# Designing an antibody against a HicA family toxin

The target is a bacterial HicA family toxin from a type II toxin-antitoxin system.

Target sequence, whose residues carry no chain tag below: MSRLPAVSARMMIKFLEHLGFTKSRQRGSHIFFRHPDGRTATIPDHLGEDLGRGIMNKILHDADVKREVFLDWLKKKKSSD

Starting antibody Fv, with heavy (HC) and light (LC) chains each numbered sequentially: VH: QVQLLESGAELARPGASVKLSCKASGYSSTKHAIQWVRQRPGQGLEWIGAIDPEDGKPRYSQKFKGKATLTADTSSSTASMQLSSLASEDSAVYYCARLTFMYSYWGQGTSVTVSS VL: DIQMTQSPSSLSASLGGKVTITCKANQDIRKFLAWYQHKPGKGPRLLIYYGKYLASGISSRFSGSGSGRDYSFSISNLEPEDAATYYCLQTGSELYTFGGGTKLEIK

In silico complex, binder last:
């Protein structure tokens, strides 16, 4: 499978919001998101900067989302924008 | 490894109330919403509602508002559903479940029988 | 609450054949639709999530497609073990809704 592309924190937030997560709080340089089913995720506050690959993998793991689902969404999102 | 264990079968008279419980064990069981689903004899699955143990706030389908009351106790990893003003139409199997984006875990079901 | 219309309510099919079941939502559910199999005496089993993705351990004989309000589910190369009731479940809002179910018999 192809590696995760460079993705900004802002774009990852759009994905979480698409999945139904909403911002629950912010502490320091981290924004906390929560889904009504109890899942949580944490994103760095530097919205315009690309996320490290390790951070992206952690976010997808916490959201219970396989990378293929995210990559498919990302491809469609970029083509529709 | 997630297991949901439901309380035992209930026999009730019309007008009574019953309280069903669902104890979660395994991965992060105290952090995830527990959902409730009904199946009446010969009928399909009906989603009743869910409760998030983090904030204790329940959500109900419109059909079950006033019929079901959902609560959660984080210390015991137990969610409960009280069914009030029971009628024969409430006789069913009631499931608790954890339904996430790509996983589903179900209890064994609790039979409720309301006899006139 | 979002309403789901599932069709047909029942069907019969032959071994080795293919069946297709549909669900229509009364509003856009953005592909947040799952398909479940339910057999008597067992808990429901997740087959497809997010419109088209196979759940862990599920055969590629099962497939899903659709977008917006209209979703389809198919089983190819039917086996005796596929006799069950199938449900769609919309998860596009905080309040979930099952379709009415489709009882599949294998002749």
């Amino acid at each position: 499978m192809s590696r995760l592309p460079a993705v900004s924190a802002r774009m990852m937030i759009k994905f979480l919001e698409h999945l139904g997560f909403t911002k629950s709080r912010q502490r320091g340089s981290h924004i906390f998101f929560r889904h009504p089913d109890g899942r949580t995720a944490t994103i760095p506050d530097h919205l315009g900067e690309d996320l490290g690959r390790g951070i992206m993998n952690k976010i997808l793991h916490d959201a219970d989302v396989k990378r293929e689902v995210f990559l498919d969404w990302l491809k469609k999102k970029k083509s529709s924008d | 490894q997630v297991q949901l264990l439901e309380s035992g079968a209930e026999l009730a008279r019309p007008g009574a109330s019953v309280k069903l419980s669902c104890k979660a064990s395994g991965y992060s069981s105290t952090k995830h919403a527990i959902q409730w689903v009904r199946q009446r004899p010969g009928q399909g699955l009906e989603w009743i509602g869910a409760i998030d143990p983090e904030d204790g706030k329940p959500r109900y389908s419109q059909k079950f508002k006033g019929k079901a009351t959902l609560t959660a106790d984080t210390s015991s990893s137990t969610a409960s559903m009280q069914l009030s003003s029971l009628a024969s139409e409430d006789s069913a199997v009631y499931y608790c479940a954890r339904l996430t984006f790509m996983y589903s875990y179900w209890g064994q079901g609790t039979s409720v029988t309301v006899s006139s | 609450d979002i309403q789901m219309t599932q069709s047909p309510s029942s069907l019969s099919a032959s071994l080795g054949g293919k069946v297709t079941i549909t669900c229509k939502a009364n509003q856009d559910i953005r592909k947040f639709l799952a398909w479940y199999q339910h057999k008597p005496g067992k808990g429901p089993r997740l087959l497809i999530y997010y419109g088209k993705y196979l759940a862990s351990g599920i055969s590629s004989r099962f497939s899903g497609s659709g977008s917006g309000r209209d979703y389809s589910f198919s089983i190819s190369n039917l086996e005796p073990e596929d006799a069950a009731t199938y449900y769609c479940l919309q998860t596009g809002s905080e309040l979930y809704t099952f379709g009415g179910g489709t009882k599949l018999e294998i002749k």

Nothing was measured in a lab: every structure and outcome here is a computer prediction.

## The HC loops and the LC helix contacts

What happens with F to Y at HC position 101 and Y to K at HC position 103? HC F101 rests against target L19, V65 and V69, and HC Y103 against D64. The pair is far less likely to bind, by the model. No reliable pose emerges, so new contacts cannot be read. A hydroxyl may sit poorly among those nonpolar side chains, but either substitution could be responsible.

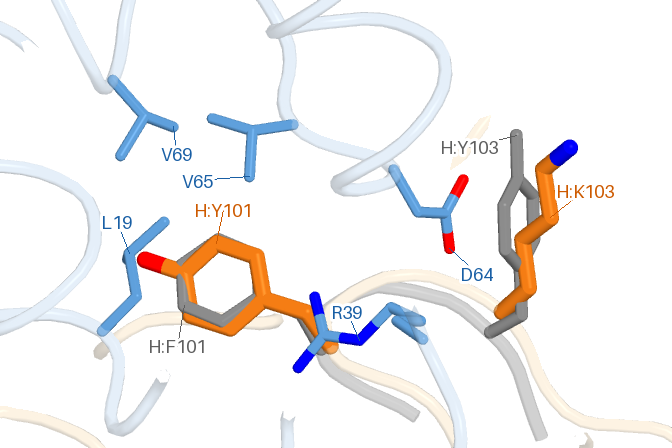
F to Y at HC 101 and Y to K at HC 103 near target L19, D64, V65 and V69, with old side chains gray, new ones orange and target residues blue. In every panel, a dashed line is a polar contact in that particular model; the description keeps to bonds found in a majority of the models.

How about R to K at HC position 59 with Y to V at LC position 53? HC R59 lies against P36 and hydrogen-bonds to its backbone, while LC Y53 covers E68 and V69 and hydrogen-bonds to D72. Predicted affinity falls steeply. The model cannot place this variant with confidence. Lysine keeps the charge but has less reach, and valine has no hydroxyl, so both hydrogen bonds may be at risk.

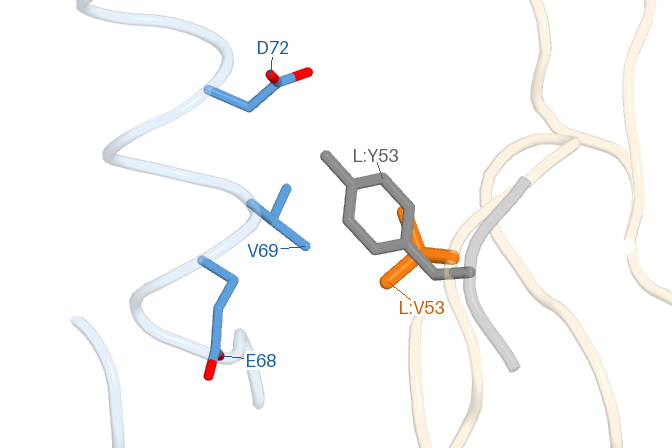
Y to V at LC 53, with target E68, V69 and D72.

Suppose F to Y at HC position 101 comes with Y to D at LC position 53? Both original rings touch V69. This combination ranks far worse than the running best, still the starting design. The pose is again uncertain, though an aspartate beside E68 and D72 would plausibly be repelled.

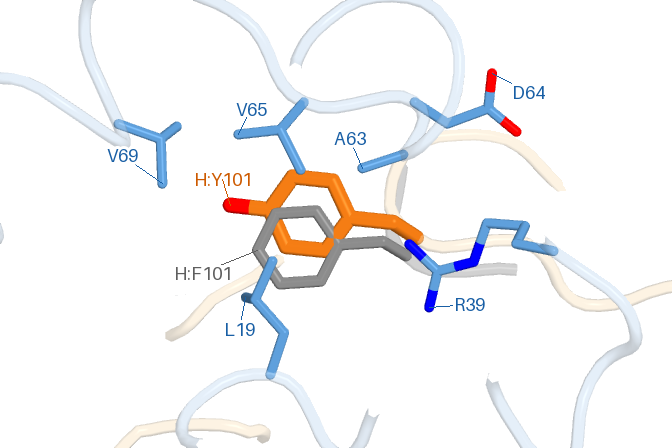
F to Y at HC 101, laid onto the earlier design's pose, near target L19, V65 and V69.

What follows from Y to A at LC position 49 and Y to V at LC position 53? The framework residue LC Y49 only grazes K66 and V69, whereas LC Y53 spans E68, V69 and D72. The changes are predicted to diminish binding. LC A49 makes no lasting contact, and LC V53 keeps only E68. LC K31 and LC K52 gain salt bridges to D72, which apparently cannot make up for the missing rings.

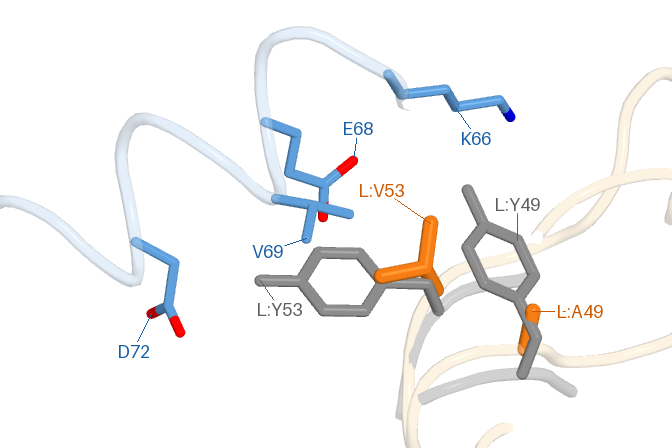
Y to V at LC 53 and Y to A at LC 49, with target K66, E68, V69 and D72.

## The R34 strand and the H18 helix

Consider D to E at HC position 52 and R to H at LC position 30: what would you expect? HC D52 forms a salt bridge with R34, and LC R30 hydrogen-bonds to the backbone of H18. Together the substitutions are predicted to destabilize the complex severely. Without a trustworthy pose the cause stays open, but both contacts may depend on side-chain length.

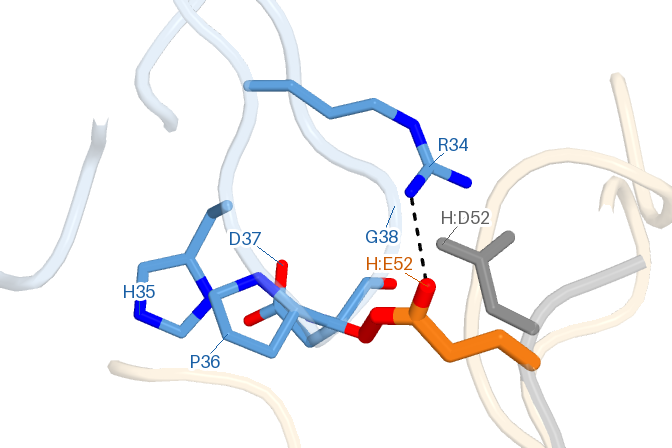
D to E at HC 52, beside target R34, P36 and D37.

What comes of E to S at HC position 54, F to Y at HC position 101 and Y to F at HC position 103? The original residues lie against R34, the L19/V65/V69 patch and D64, respectively. Predicted affinity drops. HC S54 hydrogen-bonds to R34, and HC F103 still meets D64. HC Y101 bonds to the K66 backbone but leaves L19, while LC Y53 loses its bond to D72. The new polar contacts seem a poor exchange.

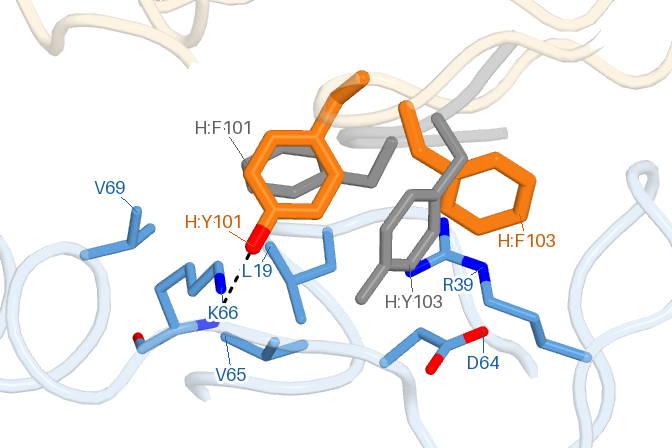
F to Y at HC 101 and Y to F at HC 103, with target L19, D64, V65, K66 and V69.

Where do K to R at LC position 31 and F to L at LC position 32 lead? LC K31 sits near the similarly charged K76, and LC F32 leans on H18 and L19. The variant is far more likely to bind, by the model, and becomes the running best. LC R31, though still near K76, forms a salt bridge with D72, as does LC K52. LC L32 keeps L19, and LC Y50 now packs against H18. The smaller leucine may let the loops settle closer, though this step cannot separate the two effects.

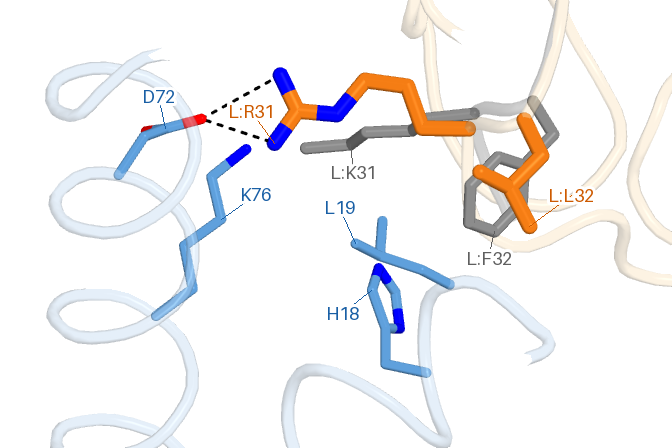
F to L at LC 32 and K to R at LC 31, with target H18, L19, D72 and K76.

On this new background, what do E to N at HC position 54 and F to Y at HC position 101 do? HC E54 touches R34, and HC F101 covers the nonpolar patch. The design ranks worse. HC Y101 keeps the patch this time, but HC N54 merely brushes the R34 region. HC D55 picks up a salt bridge to R34, while HC R59 loses its bond to P36 and LC Y50 its packing on H18. Every variant with HC Y101 has lost ground, suggesting a preference for phenylalanine, though the substitution never appears alone.

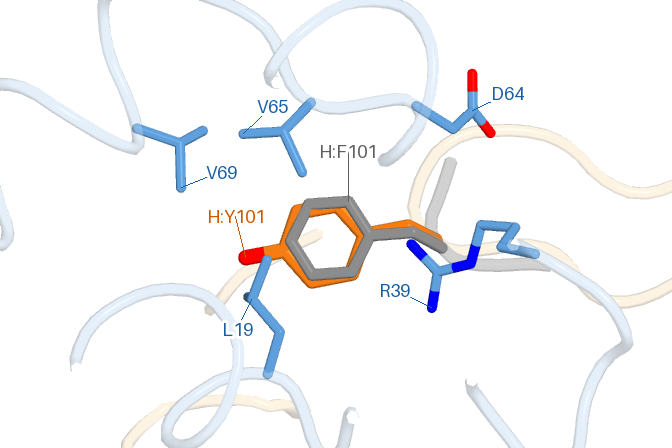
F to Y at HC 101, with target L19, V65 and V69.

How does the design respond to L to M at HC position 99 and R to Y at LC position 30? HC L99 hardly reaches D37, and LC R30 bonds to the H18 backbone. The pair is predicted to weaken binding. HC M99 remains marginal, and LC Y30 only skims H18. The lost hydrogen bond is the likelier cause, consistent with the earlier histidine variant.

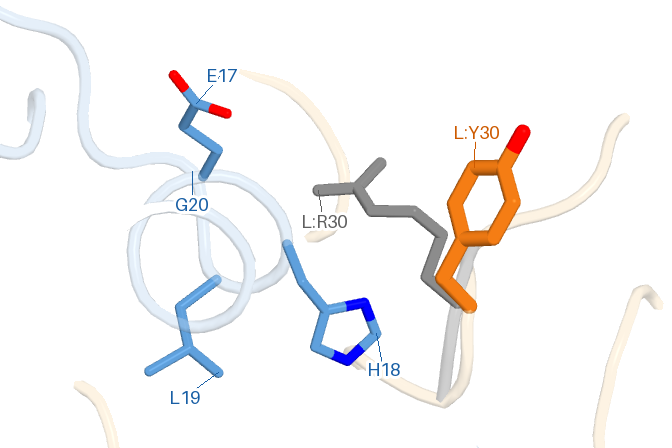
R to Y at LC 30, with target E17, H18, L19 and G20.

## Around D37, R39 and D64

What about H to Y at HC position 32 with G to K at LC position 92? HC H32 lightly touches D37, G38 and R39, while LC G92 has no steady partner. Predicted affinity rises, and both substitutions join the running best. HC Y32 packs against R39, and HC T100 gains contact with D37 and R39. LC K92 stays unengaged, so the larger ring is the more plausible contributor, although it is not tested separately.

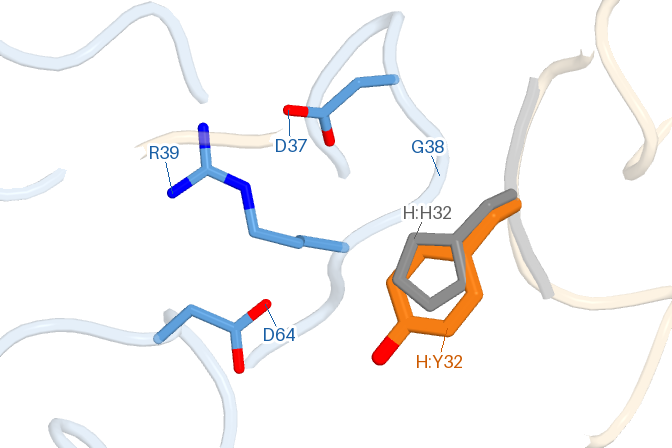
H to Y at HC 32, with target D37, G38 and R39.

What if Y to S at HC position 32, Y to I at HC position 103 and Y to G at LC position 53 come together? These tyrosines meet R39, D64 and the E68/V69/D72 surface, respectively. The result ranks far worse. HC I103 still touches D64, but HC S32 scarcely reaches D37 and LC G53 loses contact. Stripping away the rings probably costs more than the new hydrogen bonds from HC T100 and HC M102 to D64 return.

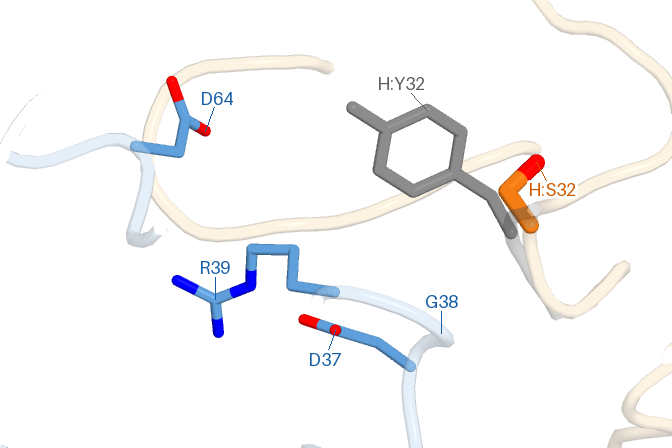
Y to S at HC 32, near target D37, G38 and R39.

What is the effect of P to T at HC position 58 and L to W at HC position 99? HC P58 has no stable target contact, and HC L99 only grazes D37. Predicted affinity is essentially unchanged, so the running best stays. Neither new side chain engages the target any further, which may explain why even tryptophan is tolerated. Added contacts from HC T100 and HC F101 to D64 bring no clear benefit.

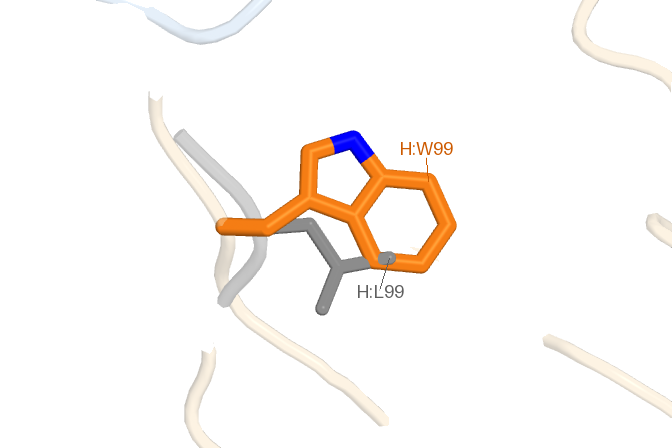
L to W at HC 99, with no target residue close enough to draw.

How do D to N at HC position 55, M to R at HC position 102 and Y to R at HC position 103 fare? HC D55 has no steady partner, HC M102 lies against D64 and K66, and HC Y103 against D64. The trio is predicted to stabilize the complex, and all are carried forward. Both arginines form salt bridges with D64, and HC R102 also bonds to its backbone, while HC N55 stays unengaged. Charge pairing probably outweighs repulsion between HC R102 and K66. Lysine at HC 103 fared poorly earlier, but alongside HC Y101, so it says little about charge alone.

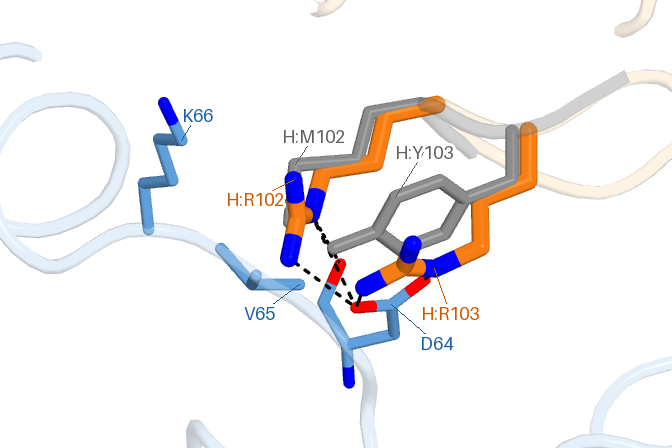
M to R at HC 102 and Y to R at HC 103, with target D64, V65 and K66.

## HC 99 and the flanking polar contacts

Take L to Y at HC position 99 and Y to F at LC position 50: which way does it go? HC L99 sits at the fringe of D37, while LC Y50 hydrogen-bonds to H18 and rests on V69. This variant is less likely to bind, by the model. HC Y99 remains peripheral. LC F50 packs against L19 and V69 but cannot bond to H18, which points to the hydroxyl as the probable loss.

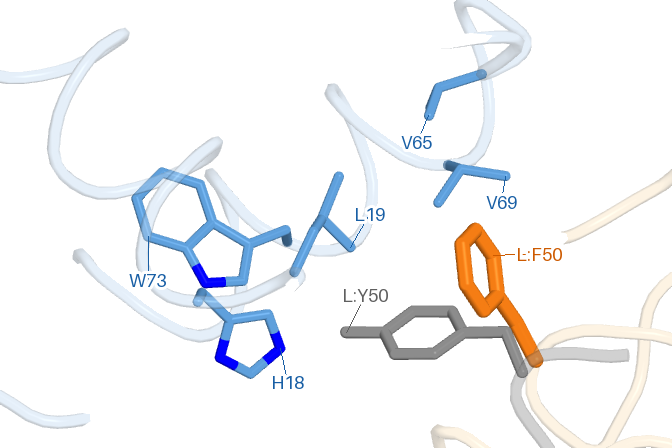
Y to F at LC 50, with target H18, L19 and V69.

And L to R at HC position 99 with R to Y at HC position 102? HC L99 has only its faint D37 contact, while HC R102 holds D64 by a salt bridge and a backbone hydrogen bond. Predicted affinity declines. HC R99 gains no grip on D37. HC Y102 still packs against D64 and K66 but makes neither bond, and HC K31 loses its backbone bond to R34. Packing alone seems to serve D64 less well than arginine does.

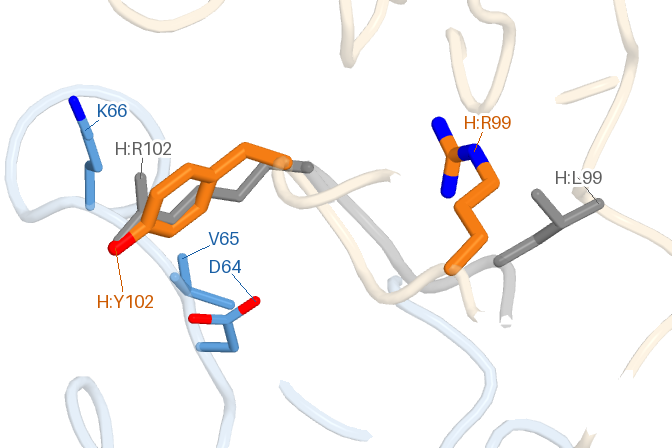
R to Y at HC 102 and L to R at HC 99, with target D64, V65 and K66.

What results from E to R at HC position 54, R to I at HC position 59 and Y to R at LC position 49? In the running best, HC E54 forms a salt bridge with R34, HC R59 bonds to the P36 backbone, and LC Y49 brushes K66 and V69. The set is predicted to diminish binding sharply. HC R54 bonds to the G38 backbone but faces R34, LC R49 faces K66, and HC I59 loses touch with the target. HC K31 also loses its bonds to R34 and T40. Repulsion and lost hydrogen bonds probably act together.

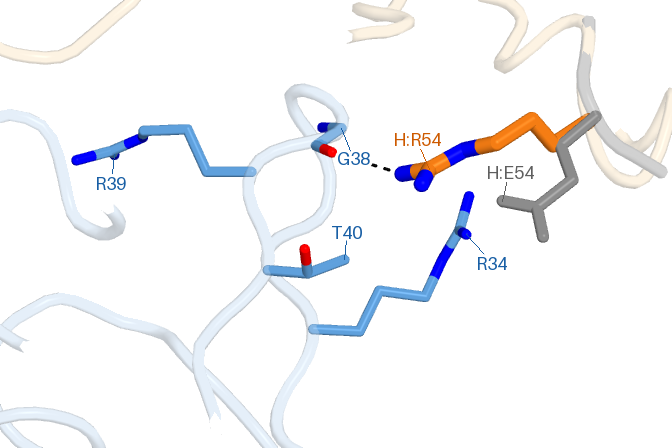
E to R at HC 54, with target R34, G38, R39 and T40.

## What this target wants from a binder

The best design overall carries HC Y32, N55, R102 and R103 with LC R31, L32 and K92. It ranks far better than the start, and its predicted interface is confident.

Its sequence: VH: QVQLLESGAELARPGASVKLSCKASGYSSTKYAIQWVRQRPGQGLEWIGAIDPENGKPRYSQKFKGKATLTADTSSSTASMQLSSLASEDSAVYYCARLTFRRSYWGQGTSVTVSS VL: DIQMTQSPSSLSASLGGKVTITCKANQDIRRLLAWYQHKPGKGPRLLIYYGKYLASGISSRFSGSGSGRDYSFSISNLEPEDAATYYCLQTKSELYTFGGGTKLEIK

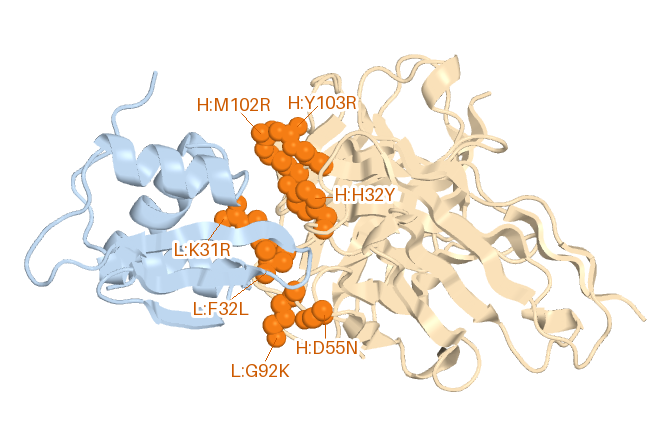
The whole final complex, with the target pale blue, the binder pale orange and side chains that differ from the start as orange spheres.

The predictions favor a nonpolar center ringed by matched charges. Phenylalanine at HC 101 covers L19, V65 and V69, and leucine at LC 32 also meets L19. Arginines at HC 102 and 103 pair with D64, acidic HC D52 and HC E54 pair with R34, and LC K52 pairs with D72. LC R31 belongs to the largest predicted gain, although its own bridge to D72 does not persist in the final model.

They also favor keeping arginines at HC 59 and LC 30 for backbone bonds to P36 and H18. Tyrosine suits LC 50 beside H18, LC 53 over E68, V69 and D72, and HC 32 beside G38 and R39. HC 99 offers little, with no replacement reaching further onto the target.

The predictions argue against a hydroxyl at HC 101, small residues at LC 53, and positive charge at HC 54 or LC 49. Even conservative changes at HC 52 and 59 warrant caution. Because every step combines substitutions, each of these preferences remains an inference.